# Minibinder variants against an Aquimarina DUF4440 domain-containing protein

The target was a DUF4440 domain-containing protein from Aquimarina.

Target sequence: MKNYFLLLLLVTGSVFSQNANTLKKTALRDAKATSKASVDRNLSQMLKYTHPNIFDAFGQEQLMETMNDNFRTMDAQNIKVKKSKIEEVAELKKEGKEYRCLIKNTVEMDFSGRSVVIKGSLFGFYDSKKSQWYFVESNKLLDDPDTQKLFPNFKTDIEIPLDEHIAEN

Starting binder sequence: SSFFGPYDKDAIAEFIFFILKEMVRRGDPPSEIVEEAEATLSFLDSIPTDFDEMRAKVEAIRDAAKAQ

Co-folded model of the target and the binder:
């Protein structure tokens, strides 16, 4: 019993270390994939990383129409995404039964020849069955009533930074 | 509401307002500031979100630029 208990603690510790490293790598992979999908306007890939609460509430057809309407609005406003970069996994931890993370990102935008950088963040929710992350814009979880309806009683100890706009000279 | 960050209409409004404020800070021509402020007000009218504080600030910018 003592030897099995000690061995179990060692194996469990090693598994947690490997899982945390693997989870961080998959979070970067999936954040980069959804970021690229948004830049490329690849709707099916954008849907892949859309949280099930959002997907199930609206369905594929309505989400694709919303995505296309947002892209038409950007085009009408002469707004272009020049670059989208995933900077880091700022925090990753288990909250309740779910692994979650915060991803810091940078989006470079052009508005009629004027460059602006948006420093923002994505909040990640891990699906262990698919070995895949889903993302929601972090501050929408805190301050958007429509998002809050889909994540009722949402609480996190993960620090969510405010978005920042920076003009480029 | 959209679930796509800087691509949703609320985020576009905040982005356009940021640009207008930068035009003022740089001292862009008053006629260009008026034109951009009027476009921003038209966009705010087209979206369901109530941006009363932003609208008031954009109107003040437009009116100040018109007086120049």
């Amino acid at each position: 019993m003592k030897n099995y208990f000690l061995l179990l603690l060692l194996v469990t510790g090693s598994v947690f270390s490997q899982n945390a490293n693997t989870l961080k790598k998959t979070a970067l992979r999936d954040a980069k994939a959804t970021s690229k999908a948004s830049v490329d306007r690849n709707l099916s890939q954008m849907l892949k990383y859309t949280h099930p609460n959002i997907f199930d509430a609206f369905g594929q057809e309505q989400l694709m129409e919303t995505m296309n309407d947002n892209f038409r609005t950007m085009d009408a406003q002469n707004i272009k995404v020049k670059k989208s970069k995933i900077e880091e996994v700022a925090e990753l931890k288990k909250e309740g039964k779910e692994y979650r993370c915060l991803i810091k990102n940078t989006v470079e935008m052009d508005f009629s020849g004027r460059s602006v950088v948006i420093k923002g963040s994505l909040f990640g929710f891990y699906d262990s069955k698919k070995s895949q992350w889903y993302f929601v814009e972090s501050n929408k979880l805190l301050d958007d009533p429509d998002t809050q309806k889909l994540f009722p009683n949402f609480k996190t100890d993960i620090e969510i930074p405010l978005d920042e706009h920076i003009a480029e000279n | 509401s959209s679930f796509f960050g800087p691509y949703d209409k609320d985020a576009i409004a905040e982005f356009i307002f940021f640009i207008l404020k930068e035009m003022v800070r740089r001292g862009d021509p008053p006629s260009e500031i008026v034109e951009e402020a009027e476009a921003t007000l038209s966009f705010l009218d087209s979206i369901p979100t109530d941006f009363d504080e932003m609208r008031a600030k954009v109107e003040a910018i437009r009116d100040a630029a018109k007086a120049q």

All structures and binding effects described here are computed estimates that only experiments could confirm.

1. The first design introduced Asp8→His and Ile12→Val into the starting binder, which served as the reference, and was predicted to bind far worse. In the reference, binder Asp8 formed a salt bridge from the N-terminal loop to target Lys140, while Ile12 in helix 1 lay against target Thr73, Met74 and Ile79. The variant could not be placed reliably on the target. Losing the charge pair was a plausible cause, but the two mutations were not separated.

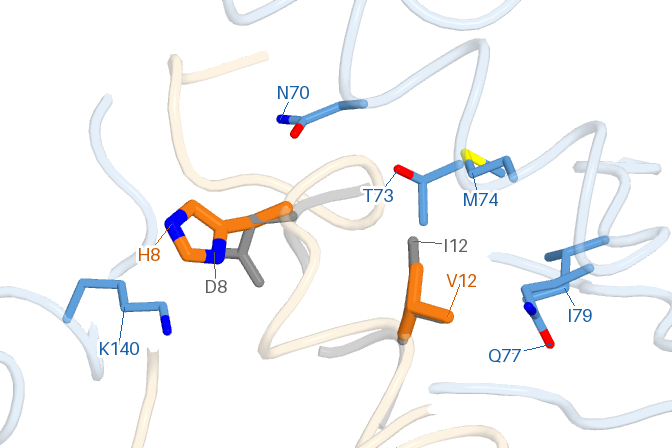
Binder Ile12→Val and Asp8→His near target Thr73, Met74, Ile79 and Lys140, with old side chains in gray, new ones in orange and target residues in blue. Each close-up shows one of several predicted models, with close polar atoms joined by dashes; some don't hold up in repeat predictions, and the text doesn't count them.

2. With Tyr7→Val and Phe43→Leu, the design was expected to be a weaker binder than the reference. The binder's loop residue Tyr7 had reached target Ser38, Met74 and Val81, whereas valine reached only Met74. In helix 2, Phe43 had rested on target Thr73 and Gln77, which leucine merely grazed. Both smaller side chains seemed to cover less of the surface than the rings had.

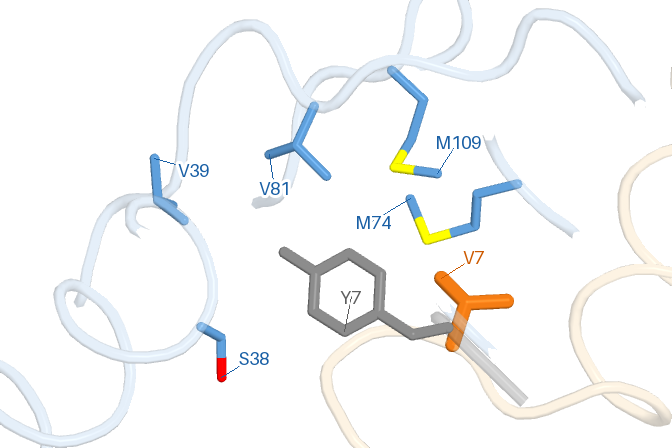
Binder Tyr7→Val beside target Ser38, Met74 and Val81.

3. The predicted effect of Gly5→Arg with Phe18→Ile was negative. Arg5 in the binder loop gained salt bridges to target Glu137 and Asp163, but also came near the positive charge of target Lys140. In helix 1, Phe18 had covered target Val116, His165, Ile166 and Ala167, and isoleucine retained only His165 and Ala167. Charge repulsion or reduced coverage of these strands may have outweighed the new salt bridges.

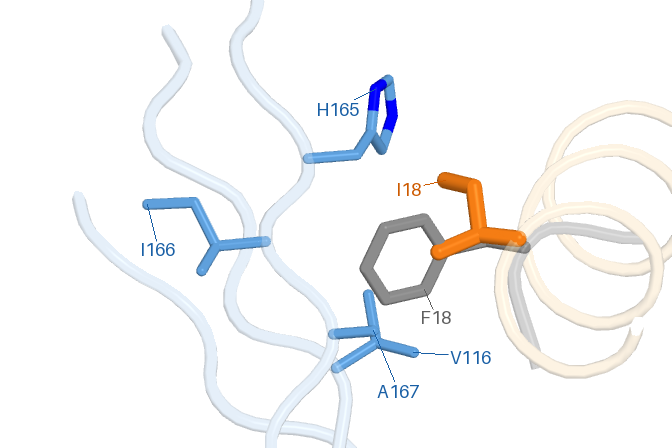
Binder Phe18→Ile with target Val116, His165, Ile166 and Ala167.

4. Ser1→Lys and Asp8→Tyr gave a design far inferior by the score. Binder Ser1 had only brushed target Asp144 and Asp146, while Asp8 had paired with target Lys140. No dependable bound structure emerged, so new contacts could not be assessed. As in design 1, removal of the acidic side chain was a likely contributor.

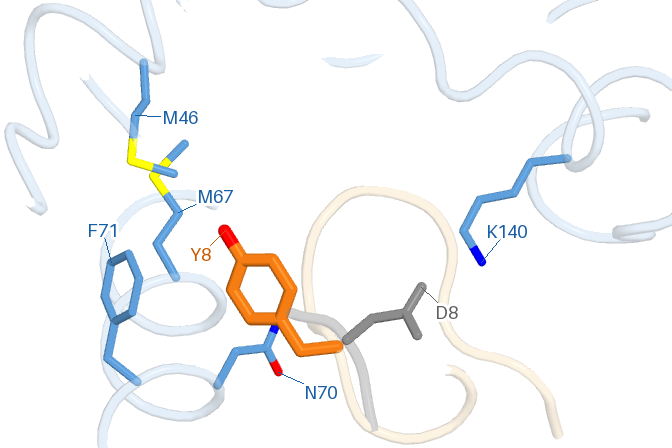
Binder Asp8→Tyr, with the variant overlaid on the earlier design's pose, near target Met67, Asn70 and Lys140.

5. Together, Tyr7→Leu and Lys9→Leu were expected to reduce affinity. Binder Leu7 kept target Ser38 and Met74, added Phe71 and a backbone hydrogen bond to Asn70, but no longer reached Val81. At the start of helix 1, Leu9 gave up the lysine's salt bridge to target Asp69 and lay against target Asn70 and Thr73. The missing aromatic ring, a loss shared with design 2, may have been the liability.

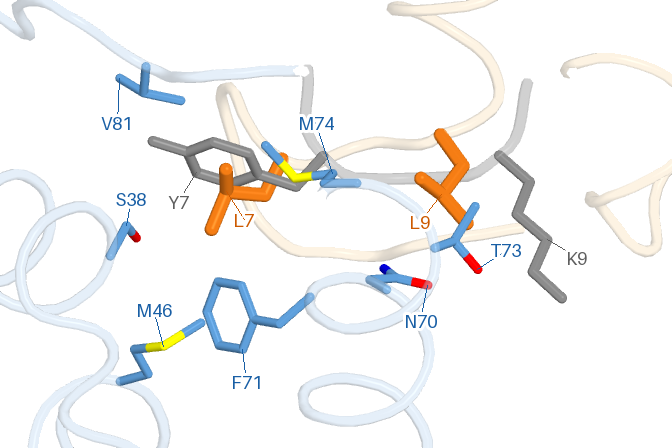
Binder Tyr7→Leu and Lys9→Leu among target Ser38, Asn70, Phe71, Thr73, Met74 and Val81.

6. A design carrying Tyr7→Arg and Ile19→Asp was expected to be a much weaker binder. In helix 1, Ile19 had contacted target Phe111, Arg114 and Val116, and binder Tyr7 had also occupied a largely nonpolar site. The variant had no reliable placement. Burying a charge means stripping away its water, which was probably costly at one or both sites.

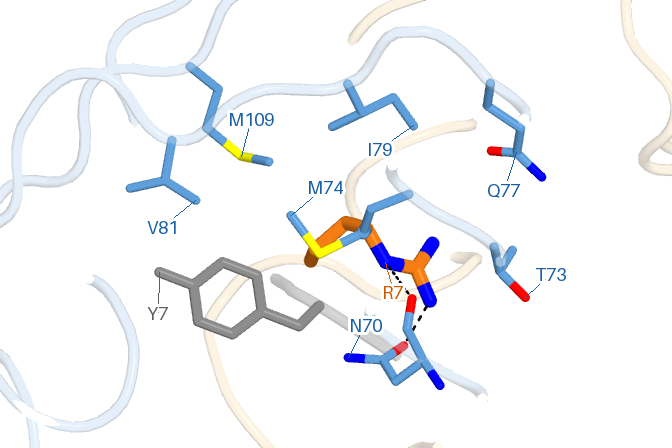
Binder Tyr7→Arg with target Asn70, Met74, Val81 and Met109.

7. Lys9→Leu paired with Glu36→Ile was predicted to bind far better, and this design became the reference. Binder Leu9 again traded the salt bridge to target Asp69 for contact with Asn70, while keeping Thr73. In helix 2, Glu36 had lain on target Phe111, and isoleucine touched both Phe111 and Arg114. A nonpolar side chain plausibly suited that ring better than a carboxylate, although neither mutation was tested alone. Binder Tyr7 also gained contact with target Met46, and binder Ser2 a backbone hydrogen bond to target Lys140.

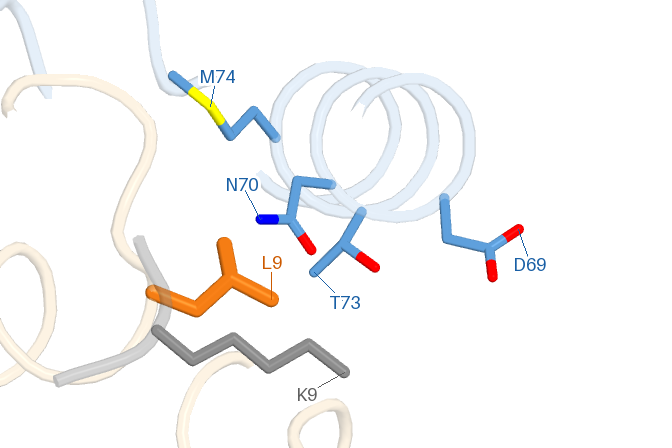
Binder Lys9→Leu beside target Asp69, Asn70, Thr73 and Met74.

8. For Phe3→Glu with Leu9→Gln, the predicted effect was strongly negative. Phe3 in the binder loop had occupied a hydrophobic patch of target Ile54, Phe58, Thr147 and Leu150. Glutamate left that patch and only skimmed target Lys140, while binder Gln9 hardly reached target Asn70. The binder shifted, its Phe4 moving from target Met46 and Met67 toward the vacated patch, which suggested that this surface preferred a ring to a charge.

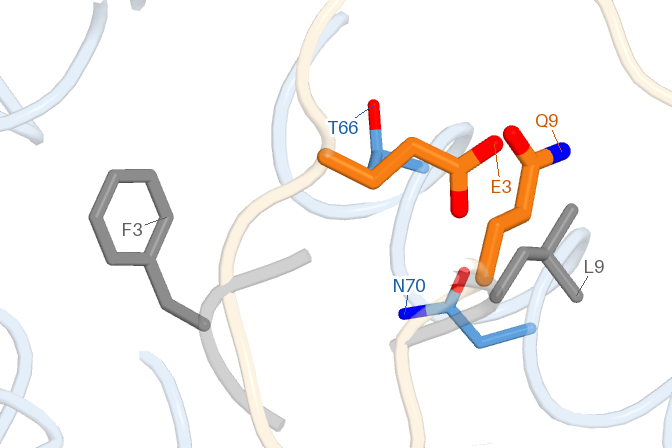
Binder Phe3→Glu and Leu9→Gln, with the old binder overlaid on the new pose, near target Thr66 and Asn70.

9. The combination of Phe4→Ile and Asp8→Ile was far inferior to the reference by the score. The binder settled differently, with position 4 moving from target Met46 and Met67 to Leu122 and Phe135. Binder Ile8 touched target Asn70 in place of the Lys140 salt bridge, and binder Phe3 lost target Ile54 and Phe58. One or both original side chains apparently helped hold the loop in position.

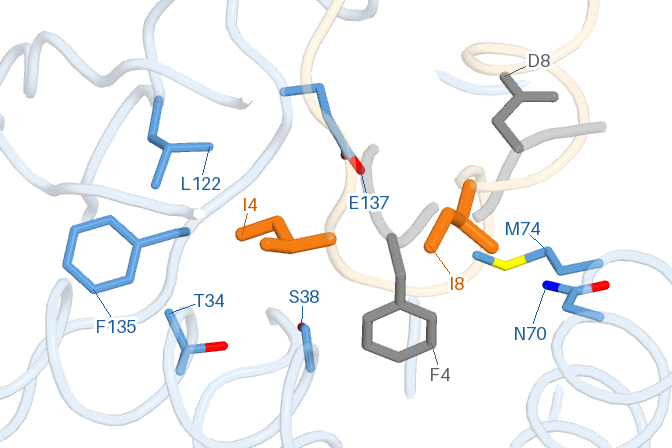
Binder Phe4→Ile and Asp8→Ile with target Asn70, Leu122 and Phe135.

10. Introducing Tyr7→Asn and Ile19→Arg was expected to reduce affinity greatly. In the reference, binder Tyr7 filled a pocket of target Ser38, Met46, Met67, Phe71, Met74 and Val81, of which asparagine kept only Phe71 and Met74. Binder Arg19 gained hydrogen bonds to the target backbone but brought a positive charge beside target Arg114, which lost its salt bridge to binder Asp28. An underfilled pocket and repulsion could both have contributed.

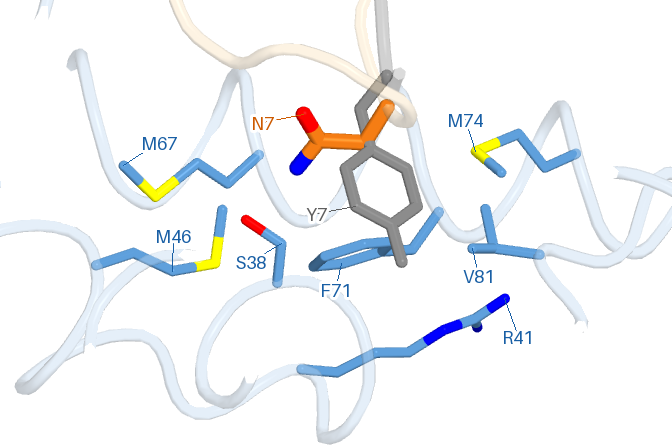
Binder Tyr7→Asn among target Ser38, Met46, Met67, Phe71, Met74 and Val81.

11. With Phe15→Arg and Glu35→Arg, the design was superior by the score and became the reference. Arg15 in helix 1 kept the phenylalanine's contacts with target Met109, Ile118 and His165, presumably through its long aliphatic stem. In helix 2, Glu35 had made no lasting contact, whereas arginine hydrogen-bonded to the backbone of target Ser112. That bond may have helped despite the nearby charge of target Arg114.

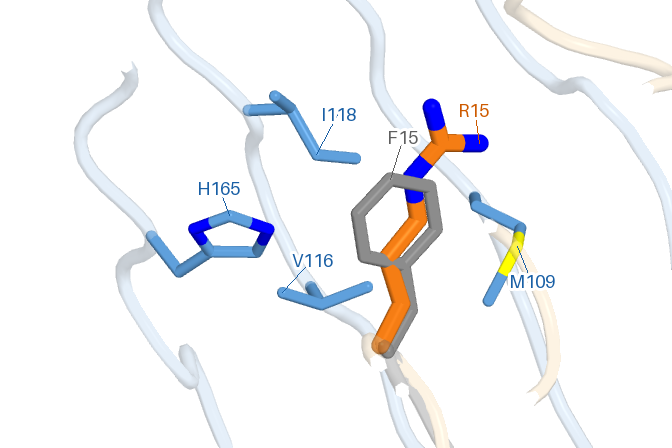
Binder Phe15→Arg beside target Met109, Val116, Ile118 and His165.

12. Glu32→His and Phe43→Asn produced a design predicted to bind much worse. In helix 2, His32 lost the glutamate's salt bridge to target Arg114. Binder Asn43 still touched target Gln77, but lacked the backbone hydrogen bond to it and the ring's contact with target Ile79. Binder Tyr7 also lost target Met46 and Met67, so the cost may have extended beyond the mutated sites.

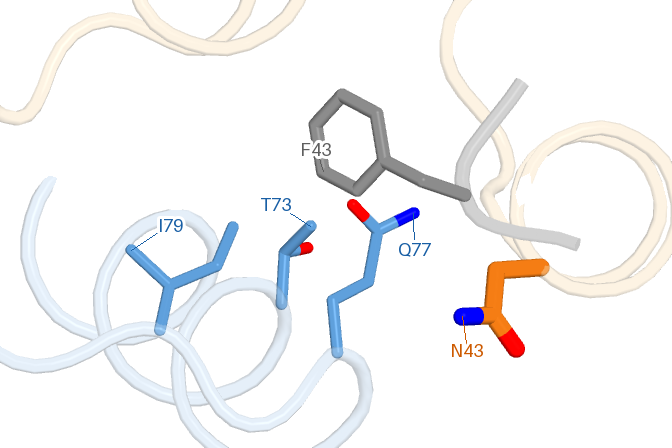
Binder Phe43→Asn with target Thr73, Gln77 and Ile79.

13. Met23→Arg together with Asp28→Leu had a strongly negative predicted effect. Met23 in helix 1 had leaned on target Arg114, and Asp28 in the following loop had formed a salt bridge with it. Binder Arg23 instead hydrogen-bonded to target Asn169, while Leu28 found no stable partner. Alongside design 12, this suggested that acidic partners for target Arg114 mattered.

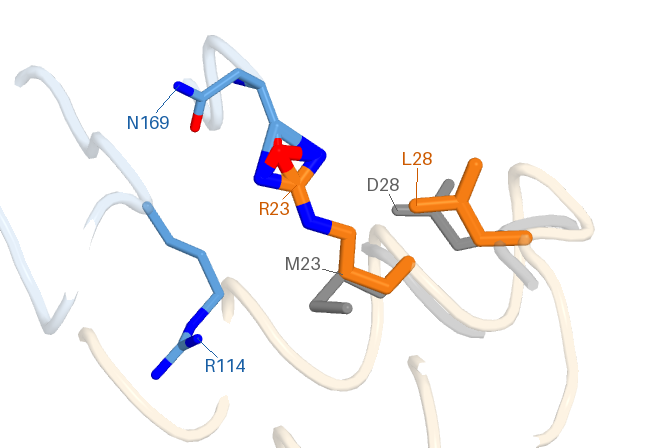
Binder Met23→Arg and Asp28→Leu near target Arg114 and Asn169.

14. The mutations Ile12→Asn and Val58→Ala were expected to enhance affinity, and both were carried into the new reference. Binder Ile12 had touched target Met74, Ile79 and Met109, whereas asparagine lay against Phe111. Position 58 in helix 3 had no persistent target contact before or after. Binder Pro6, Tyr7 and Leu9 gained target Met109, Arg41 and Met74, respectively. The loop may have seated better, but the mutated residues' own contacts did not explain the gain.

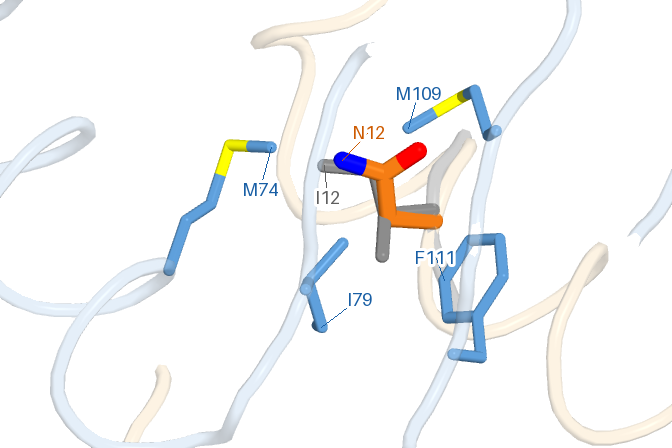
Binder Ile12→Asn with target Met74, Ile79, Met109 and Phe111.

15. A design with Ser2→Val and Glu22→Lys was predicted to bind about as well as the reference, which was retained. Binder Ser2 had made only glancing contacts, and valine reached target Ile54 and Phe58. Position 22 in helix 1 touched target Ala167 with either charge. Both positions seemed tolerant, unless opposing effects had cancelled.

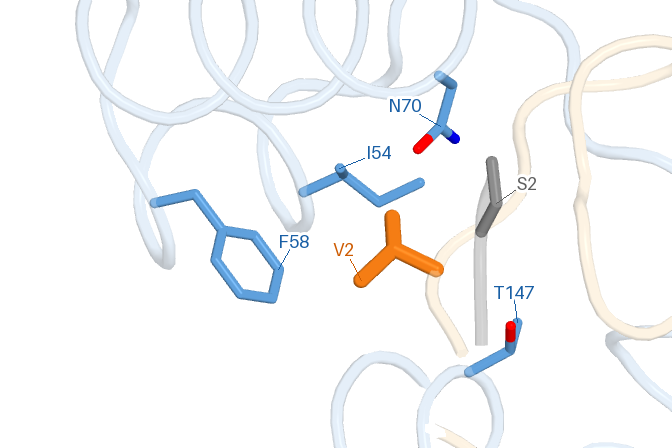
Binder Ser2→Val near target Ile54, Phe58, Asn70 and Thr147.

16. After Asp8→Met and Ile36→Val, the design was expected to be a far weaker binder. Binder Met8 still lay against target Lys140 but could not form a salt bridge. Binder Ile36 had rested on target Arg114, while the shorter valine scarcely reached it or Phe111. The result fitted a need for negative charge at position 8, though looser packing at 36 may have shared the blame.

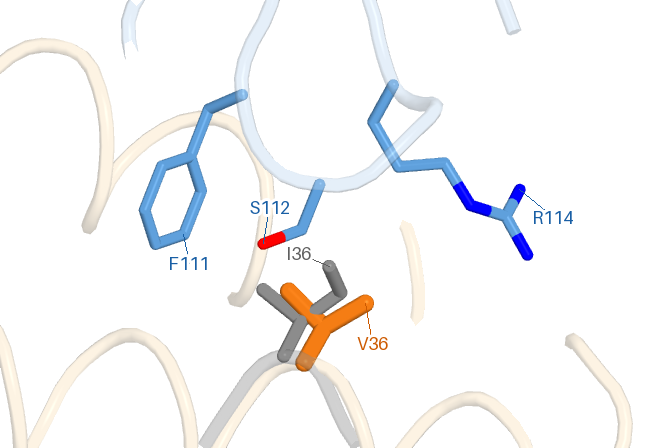
Binder Ile36→Val beside target Phe111, Ser112 and Arg114.

17. The predicted effect of Tyr7→Phe with Ser46→Thr was roughly neutral, leaving the reference unchanged. Binder Phe7 kept most of the pocket, losing target Arg41 and the hydrogen bond to the Ser38 backbone. In helix 2, Thr46 touched target Gln77 more lightly than serine had. The ring at position 7 therefore appeared to matter more than its hydroxyl.

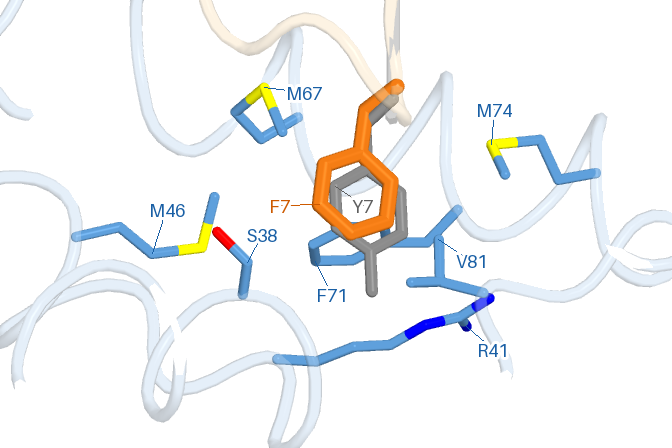
Binder Tyr7→Phe among target Ser38, Arg41, Met46, Met67, Phe71 and Met74.

18. Phe18→Val and Ser42→Leu made the design inferior by the score. Binder Val18 kept only a faint contact with target His165 on the strands that phenylalanine had covered. In helix 2, Leu42 could not make the serine's hydrogen bond to target Gln77, and binder Phe43 lost its backbone bond to the same residue. Either the lost packing or the lost polar contacts could have been responsible.

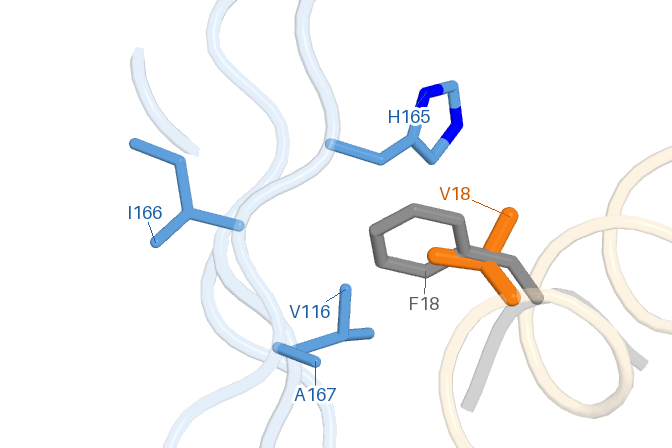
Binder Phe18→Val with target Val116, His165, Ile166 and Ala167.

19. Carrying Tyr7→Thr and Ile19→Val, the design was predicted to bind worse. Binder Thr7 retained target Phe71, Met74 and the backbone hydrogen bond to Asn70, but none of the rest of the pocket. Binder Val19 kept target Arg114 and Val116 and lost Phe111. Both replacements were probably too small for their sites.

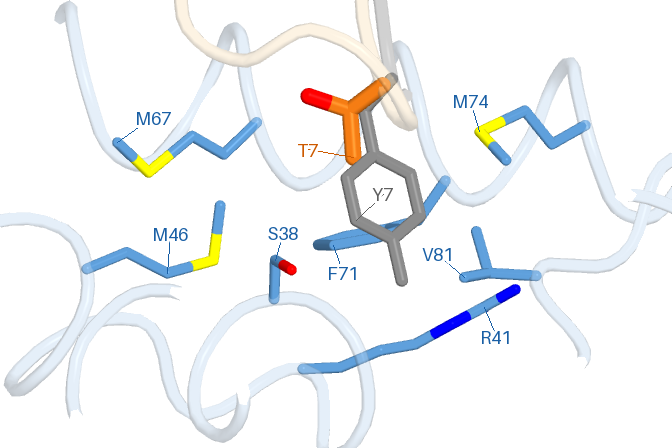
Binder Tyr7→Thr among target Ser38, Met46, Met67, Phe71, Met74 and Val81.

Design 14 was the best overall and was predicted to bind far better than the starting binder, with a confidently modelled interface. It carried Lys9→Leu, Ile12→Asn, Phe15→Arg, Glu35→Arg, Glu36→Ile and Val58→Ala.

Final binder sequence: SSFFGPYDLDANAERIFFILKEMVRRGDPPSEIVRIAEATLSFLDSIPTDFDEMRAKAEAIRDAAKAQ

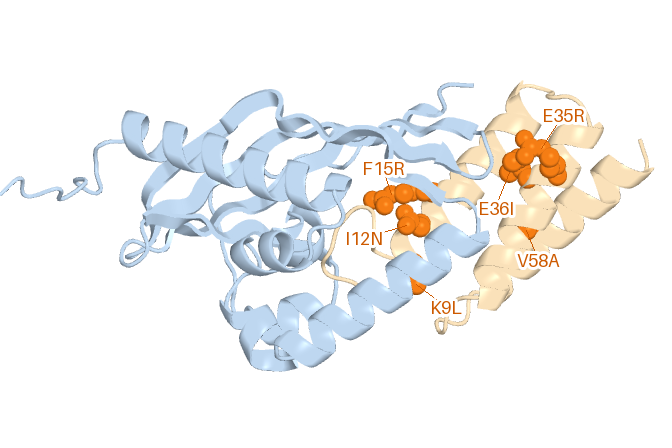
The whole final complex, with the target in pale blue, the binder in pale orange and side chains that differ from the start as orange spheres.

Because mutations came in pairs, preferences at single positions remained inferences. In the binder's N-terminal loop, the predictions favored Phe3 on the patch around target Ile54 and Phe58, Phe4 by target Met67, and tyrosine or phenylalanine at position 7 in the pocket lined by target Met46, Phe71, Met74 and Val81. They also favored Asp8 opposite target Lys140, since every design lacking it was predicted to bind far worse.

Along the binder's helices, the predictions favored nonpolar side chains large enough to reach their partners: Leu9 by target Asn70 and Thr73, Phe18 across target Val116 and His165 to Ala167, Ile19 and Ile36 around target Phe111 and Arg114, and Phe43 by target Gln77 and Ile79. The preferred polar contacts were from binder Asp28 and Glu32 to target Arg114, and from binder Ser42 to target Gln77, while Asn12, Arg15 and Arg35 were also well accommodated in the binder. The predictions disfavored replacing the rings at binder positions 3, 4, 7, 18 and 43, placing charges at 3, 7 or 19, and removing the acidic partners of target Lys140 and Arg114.